# Reshaping a nanobody against a Clostridiales transcriptional repressor

The target, a transcriptional repressor from a Clostridiales bacterium (possibly one domain of it): MAKKLNNTENRKIILEIFQNSNKPLIVEEIVKIMFEKTGKKMILSTIYRNLKNMEDVGILKKTFNEDGSYMYILKGENSCKAEIECEKCHKTVEIQEDTLKEAEKTLEKLGFSLSENIHLKGECKNCKES

The starting nanobody: QVQLQESGGGLVQAGGSLRLSCAASERTLDDYIVGWFRQAPGREREFLAQIDFSSGLTYYAESVKDRTTISRDNAKNTVYLEMNNLNADDTGIYFCAARSVYNGDGVKGYTYWGQGTQVTVSS

Backbone model:
Amino acid sequence: MAKKLNNTENRKIILEIFQNSNKPLIVEEIVKIMFEKTGKKMILSTIYRNLKNMEDVGILKKTFNEDGSYMYILKGENSCKAEIECEKCHKTVEIQEDTLKEAEKTLEKLGFSLSENIHLKGECKNCKES
Amino acid sequence: QVQLQESGGGLVQAGGSLRLSCAASERTLDDYIVGWFRQAPGREREFLAQIDFSSGLTYYAESVKDRTTISRDNAKNTVYLEMNNLNADDTGIYFCAARSVYNGDGVKGYTYWGQGTQVTVSS
């Protein structure tokens, strides 16, 4: 006669797990941490459903692990900002996230997700011409 | 119950490309991950690529990732595999497979399989 956590309570606990994590988590890790925090076992299908719902609404971001299973990480509250700095004059320009969409697709084929704060370096046109 | 039907196999010249389709019937693929596998004669079945049908998230086997693209058309309930720069080692039976997004077993968790389509690469 195990008590079931409601969806709001489950979401709160899962969110706290990710707020305290610095790395992507697989479902097995999430299950272990939930048991440690609550002493209650959750049904795996319920956990998957909550993770999918949180990903759908933009709280979590998902990718595939090495074995083809999902990993999840907290999507930042502030939009990921990208900027480019000139290595010679140090002028810095912000880059809109949409500019990096095609690069992001390519990087995902290589097994990488872009960080939330992207800092690029290069040489601005003025320094190149001098 | 998901029924999968592969098409697009046949004879291909070395250096050419294959383009396979996997159409699903009886159920939408919205809650499924769809994968492609191949099996050469006398060898074990080999994972090639998978796609989360709803989100479009993809994952590729390292051996083929540089020349392979998996994609889907949600309206047609269909998944596609394109592989370029074919050689004789690419000859085999290509299978489409599906697994539930609620199943956490990774590439070993595929439960629905098509019948397969033969691809033969000639020199």
């Amino acid at each position: 006669m195990a008590k079931k956590l409601n969806n709001t309570e489950n979401r709160k606990i899962i969110l706290e797990i990710f707020q305290n994590s610095n790395k992507p988590l697989i479902v097995e890790e999430i299950v272990k941490i939930m048991f440690e925090k609550t002493g209650k076992k959750m049904i795996l299908s319920t956990i998957y459903r909550n993770l999918k719902n949180m990903e759908d609404v933009g709280i979590l971001k998902k990718t595939f692990n090495e074995d083809g299973s999902y990993m999840y990480i907290l999507k930042g509250e502030n939009s990921c900002k990208a900027e480019i700095e000139c290595e010679k004059c140090h002028k810095t320009v912000e880059i809109q996230e949409d500019t990096l969409k095609e690069a992001e697709k390519t990087l995902e084929k290589l097994g990488f997700s872009l960080s939330e704060n992207i800092h690029l370096k290069g040489e601005c046109k003025n320094c190149k011409e001098s | 119950q998901v029924q999968l039907q592969e098409s697009g196999g046949g004879l291909v010249q070395a250096g050419g490309s294959l383009r396979l389709s996997c159409a699903a019937s009886e159920r939408t693929l919205d809650d499924y991950i769809v994968g492609w596998f191949r099996q050469a004669p006398g060898r074990e079945r080999e994972f090639l690529a998978q796609i989360d049908f709803s989100s479009g998230l993809t994952y590729y086997a390292e051996s083929v990732k540089d020349r392979t693209t998996i994609s889907r058309d949600n309206a047609k309930n269909t998944v596609y595999l394109e592989m370029n720069n074919l050689n004789a080692d690419d000859t085999g039976i290509y299978f489409c497979a599906a697994r539930s997004v609620y199943n956490g077993d990774g590439v070993k968790g595929y439960t629905y399989w098509g019948q397969g389509t033969q691809v033969t690469v000639s020199s």

The site spans a helical stretch of the target around Tyr48 and Lys52, and strands from Lys62 to Tyr70 that turn at Glu66 and Asp67. The binder's CDR1 and CDR2 meet the strands, while CDR3 reaches both turn and helix. Numbering is sequential along each chain, without an antibody scheme. All structures and binding effects here are computed, with no experimental measurements.

## Step 1: G106L

Problem: Binder Gly106, in CDR3, grazes target Asp67, Gly68 and Ser69. What does leucine do here?

Solution: Predicted affinity falls, so the starting design remains the incumbent, the best so far. Leu106 only brushes target Tyr48. Despite new packing elsewhere, binder Val107 loses its backbone hydrogen bond to target Asp67, suggesting that bulk displaces the loop.

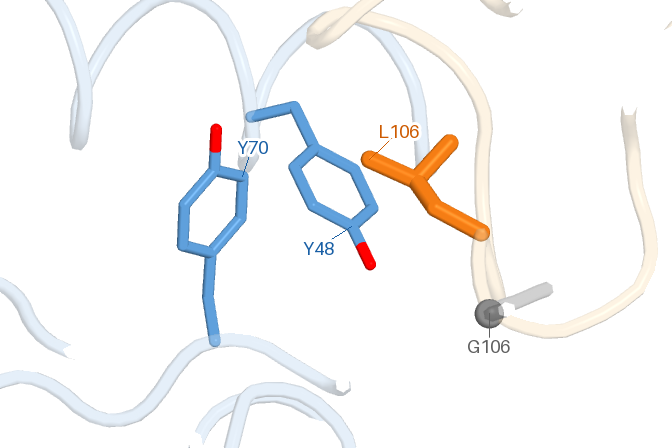
G106L beside target Tyr48 and Tyr70, with the old residue gray, the new orange and the target blue. In every panel, a dashed line is a polar contact in that particular model; a bond that most other predictions lack is treated as absent in the text.

## Step 2: D52E and L57E

Problem: In CDR2, binder Asp52 forms a salt bridge with target Lys62 and hydrogen-bonds to Tyr70, while binder Leu57 rests on target Lys62, Thr63 and Phe64. What if both become glutamate?

Solution: Predicted affinity decreases sharply, and the incumbent stays. No reliable pose emerges. A longer acid may misalign the polar contacts, or charge may suit Leu57's surroundings poorly.

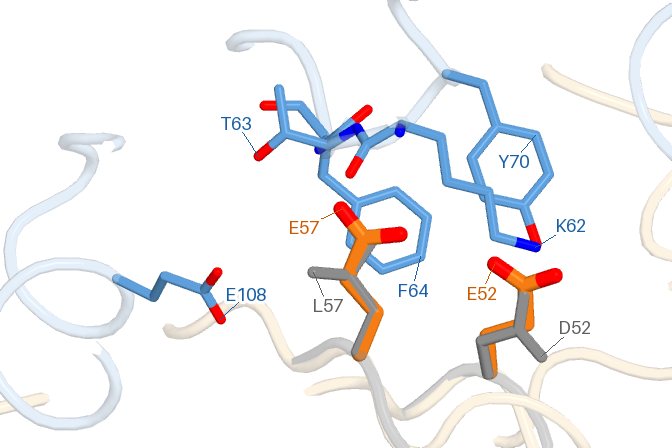
D52E and L57E overlaid near target Lys62, Thr63, Phe64 and Tyr70.

## Step 3: V107D

Problem: Binder Val107, in CDR3, shares a backbone hydrogen bond with target Asp67. How does aspartate compare?

Solution: The modelled interaction gets weaker, and valine stays. The pose shifts, leaving Asp107 without a lasting contact, perhaps because target Asp67 repels it.

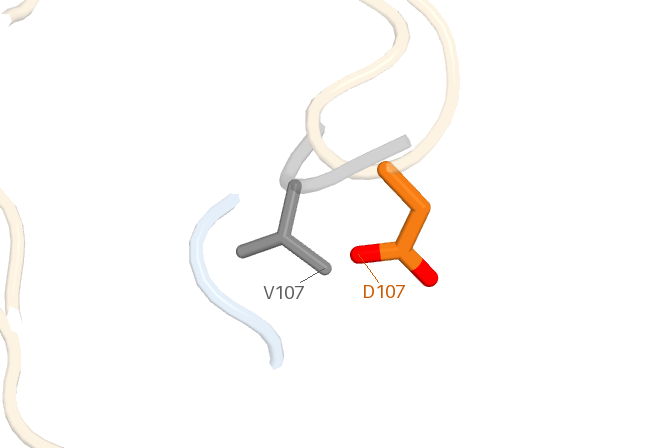
V107D, with no target residue close enough to draw.

## Step 4: D52G, L57F and Y102F

Problem: Binder Asp52 holds target Lys62 and Tyr70, binder Leu57 covers the strand, and CDR3's Tyr102 leans on target Lys52. What follows from glycine and two phenylalanines?

Solution: Predicted affinity is much lower, and none is kept. The binder cannot be placed with confidence. Removing Asp52's charge is a plausible cause, though it is not isolated.

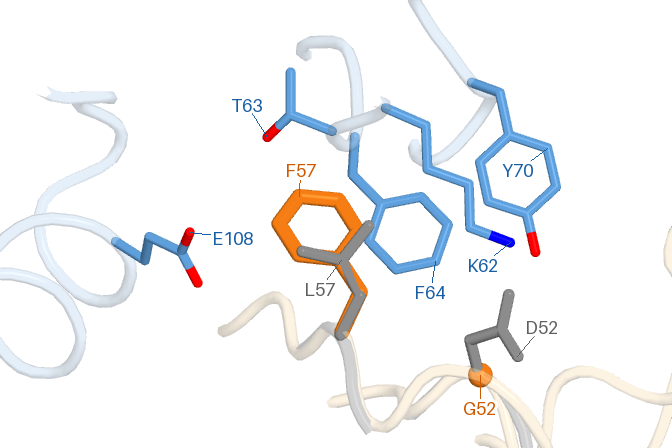
D52G and L57F overlaid near target Lys62, Thr63, Phe64 and Tyr70.

## Step 5: Y102E

Problem: Binder Tyr102 lies against target Lys52. What happens when an acid replaces its ring?

Solution: Predicted affinity rises, and Y102E joins the incumbent. Glu102 settles against target Ser45 and Tyr48. Its charge may suit a helix carrying Arg49 and Lys52, although no salt bridge appears.

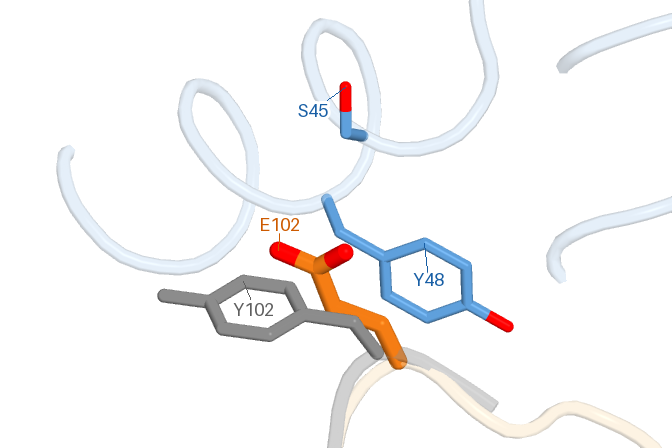
Y102E beside target Ser45 and Tyr48.

## Step 6: G106Q

Problem: Binder Gly106 still skims target Asp67 through Ser69. How does polar glutamine fare?

Solution: It is predicted to destabilize the complex severely and is dropped. There is no dependable pose to inspect, but space beside the turn is probably scarce.

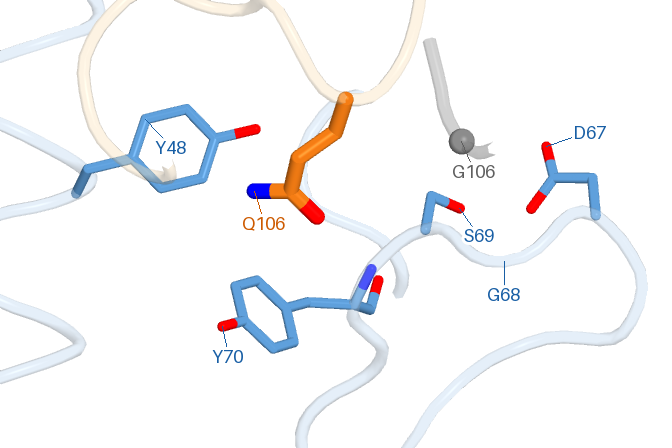
G106Q overlaid near target Tyr48 and Asp67 through Tyr70.

## Step 7: S54D and Y59Q

Problem: In CDR2, Ser54 has no regular partner, while Tyr59 contacts target Phe64, Glu66 and Gly68 and hydrogen-bonds to Glu66's backbone. What do aspartate and glutamine bring?

Solution: Predicted affinity increases, and both carry forward. Asp54 forms a salt bridge with target Lys52. Gln59 still meets target Phe64 and now bonds to Asn65's backbone. Either the charge pairing or the relocated bond could explain the gain.

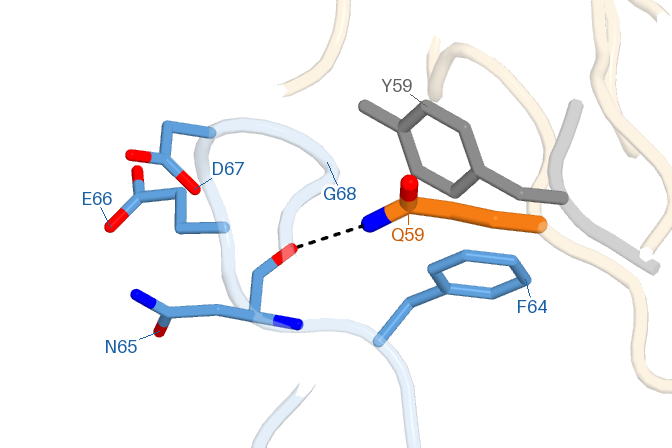
Y59Q beside target Phe64 through Gly68.

## Step 8: N103D and G106N

Problem: In CDR3, Asn103 brushes target Tyr48, and Gly106 lightly meets the target's turn. What if they become aspartate and asparagine?

Solution: The modelled interaction gets far weaker, so both are discarded. Asp103 has no persistent contact, though Asn106 packs against target Asp67 and binder Val101 against target Tyr70. These contacts do not explain the drop; losing glycine's flexibility might.

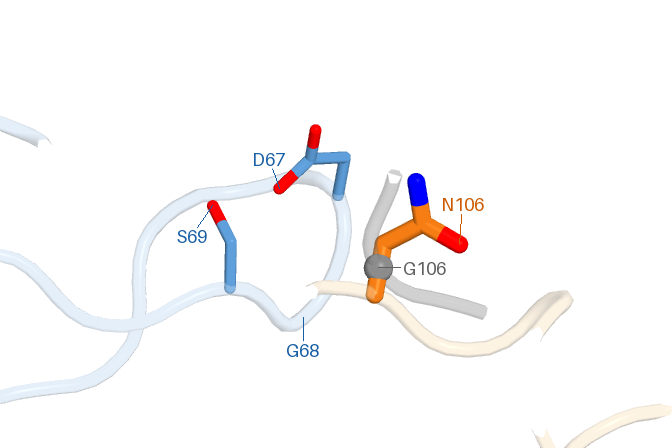
G106N beside target Asp67, Gly68 and Ser69.

## Step 9: K108R

Problem: Binder Lys108, in CDR3, makes no sustained target contact. Does arginine alter anything?

Solution: Predicted affinity is essentially unchanged, and the incumbent keeps lysine. Arg108 retains the charge and also finds no partner, which probably explains the tie.

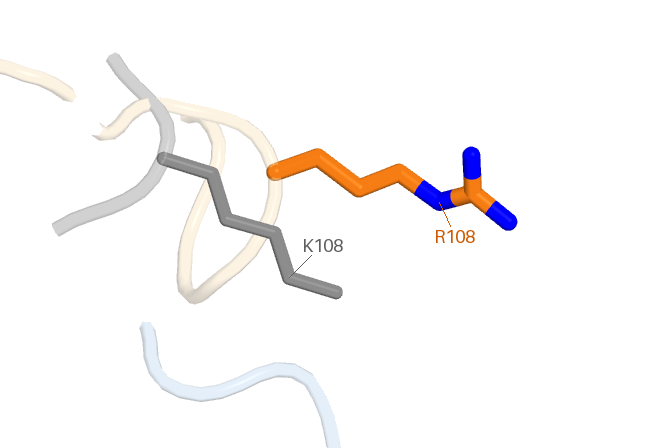
K108R, with no target residue in drawing range.

## Step 10: E102Q and G106T

Problem: Binder Glu102 sits against target Ser45 and Tyr48, and binder Gly106 grazes the turn. How do glutamine and threonine compare?

Solution: Predicted affinity falls steeply, and neither stays. Gln102 makes only faint contact with the helix. Thr106 meets target Gly68 and Ser69 and hydrogen-bonds to Asp67's backbone, but binder Val107 loses its own bond there. Either loss may outweigh the new contacts.

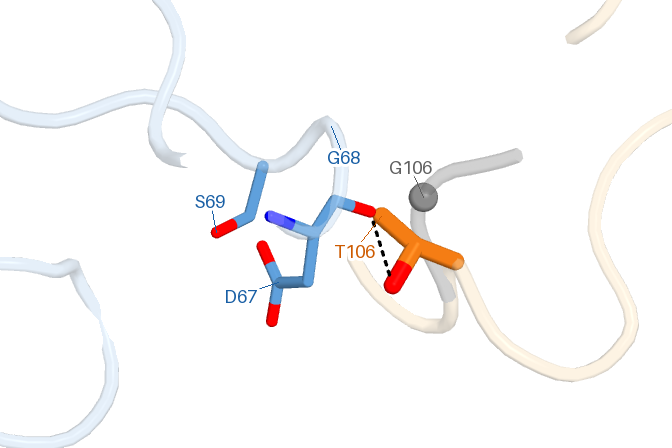
G106T beside target Asp67, Gly68 and Ser69.

## Step 11: V34I

Problem: Binder Val34, in CDR1, has no consistent target contact. What does isoleucine's extra carbon do?

Solution: The modelled interaction stays about the same, and valine remains. Ile34 does not engage the target either, so the added bulk probably goes unused.

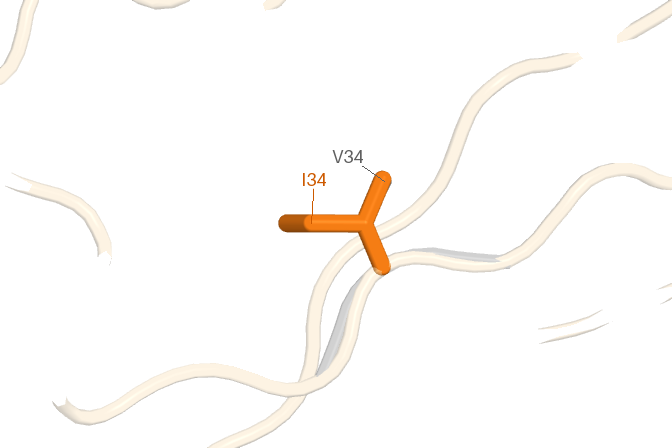
V34I, with no target residue near enough to show.

## Step 12: L57Y, Q59V and V107L

Problem: Binder Leu57 and Gln59 both touch target Phe64, and binder Gln59 and Val107 hydrogen-bond to the target's backbone. What comes of tyrosine, valine and leucine at these three positions?

Solution: Together they are predicted to destabilize the complex greatly, and the incumbent stands. No trustworthy pose results. Valine cannot make glutamine's side-chain hydrogen bond, and the larger residues may crowd the interface, but their shares are unclear.

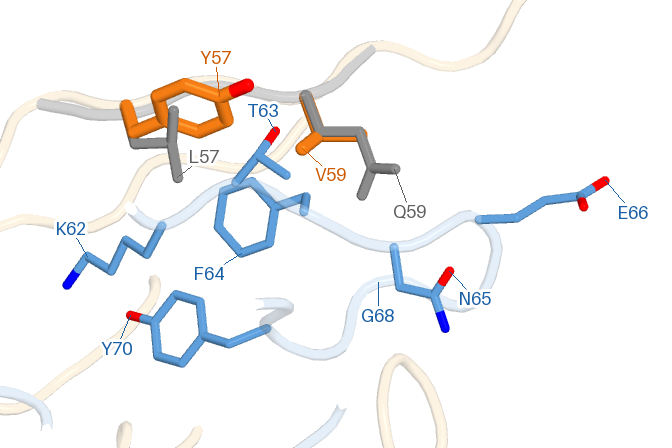
L57Y and Q59V overlaid near target Lys62 through Glu66, Gly68 and Tyr70.

## Step 13: L57Y

Problem: Binder Leu57 spans target Lys62, Thr63 and Phe64. What does tyrosine do alone?

Solution: Predicted affinity is far lower, so leucine stays. Tyr57 keeps only the contact with target Lys62, although binder Asp52 gains packing against target Tyr70. A flat ring apparently fits this strand less well than branched leucine, which may also have mattered in steps 4 and 12.

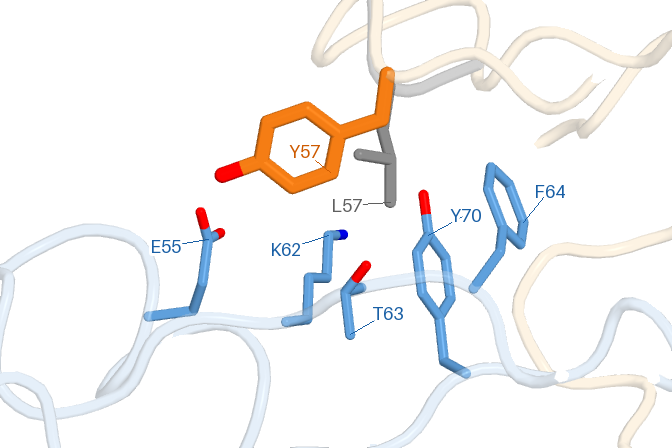
L57Y beside target Glu55, Lys62, Thr63, Phe64 and Tyr70.

## Step 14: E102G

Problem: Binder Glu102 rests on target Ser45 and Tyr48. What if its side chain is removed?

Solution: Predicted affinity decreases, and glutamate is retained. Gly102 merely grazes target Tyr48, suggesting that this position needs a side chain that reaches the helix.

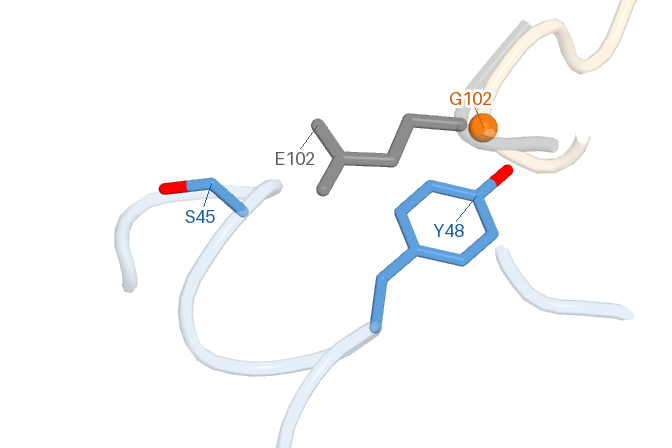
E102G beside target Ser45 and Tyr48.

## Step 15: Q59N, E102S and G106P

Problem: Binder Gln59 engages target Phe64 and Asn65, while binder Glu102 meets the helix and Gly106 skims the turn. What follows from two shorter side chains and a proline?

Solution: The modelled interaction gets much weaker, and all three are dropped. In a shifted pose, Asn59 keeps target Phe64 but lacks the backbone bond, and Ser102 scarcely reaches target Tyr48. Pro106 presses on target Asp67 and Gly68, while binder Val107 loses its hydrogen bond. Shorter reach and a stiffer loop could both contribute.

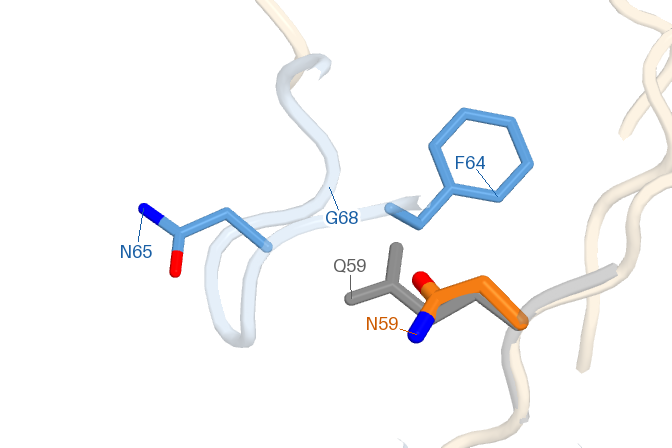
Q59N beside target Phe64, Asn65 and Gly68.

## Step 16: S55D, S100W and T111E

Problem: CDR2's Ser55 lightly touches target Lys62, while CDR3's Ser100 and Thr111 have no stable target partners. What do two acids and a tryptophan do?

Solution: Predicted affinity is higher, and all three enter the incumbent. Asp55 forms a salt bridge with target Lys62, despite the like charge of nearby target Glu55, and binder Val101 now packs against target Tyr70. Trp100 and Glu111 make no lasting target contact. The bridge is a likely contributor, but no change is tested alone.

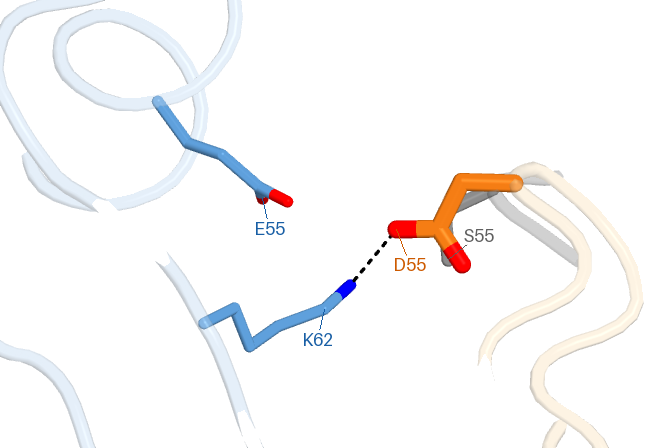
S55D beside target Glu55 and Lys62.

## What the target wants

The best design overall comes from step 16: QVQLQESGGGLVQAGGSLRLSCAASERTLDDYIVGWFRQAPGREREFLAQIDFDDGLTQYAESVKDRTTISRDNAKNTVYLEMNNLNADDTGIYFCAARWVENGDGVKGYEYWGQGTQVTVSS

It carries S54D, S55D, Y59Q, S100W, Y102E and T111E. Its predicted affinity is far higher than the starting design's, and its interface is modelled with confidence.

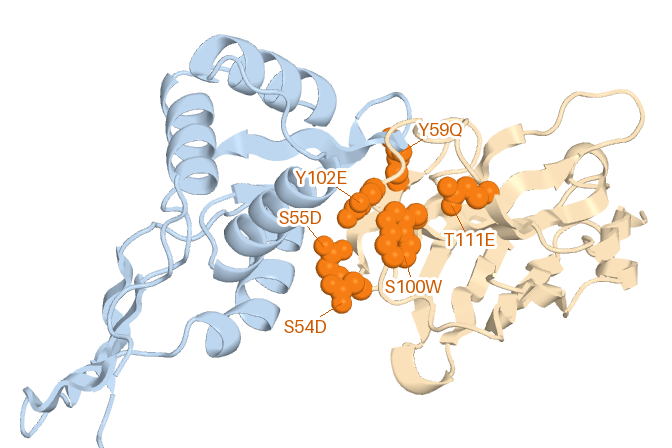
The final complex, with the target pale blue, the binder pale orange and the changed side chains as orange spheres.

The predictions favor an acidic CDR2 facing the target's lysines: binder Asp52 and Asp55 pair with target Lys62, and binder Asp54 with target Lys52. Binder Ile33, Gln50, Leu57 and Gln59 gather around target Phe64, with leucine preferred over tyrosine at 57. Target Tyr70 receives packing from binder Ile33 and Val101 and a hydrogen bond from Asp52. Against the helix, glutamate fares best of the residues tried at binder position 102.

Around the turn, the favored design hydrogen-bonds to the target's backbone through the long polar side chains of binder Gln50, Gln59 and Arg99, and through the backbone of Val107.

In the binder, the predictions argue against replacing Gly106, putting aspartate at 107 or stripping the side chain from 102. Replacing Asp52 or shortening Gln59 also looks unfavorable, although those changes appear only in combinations.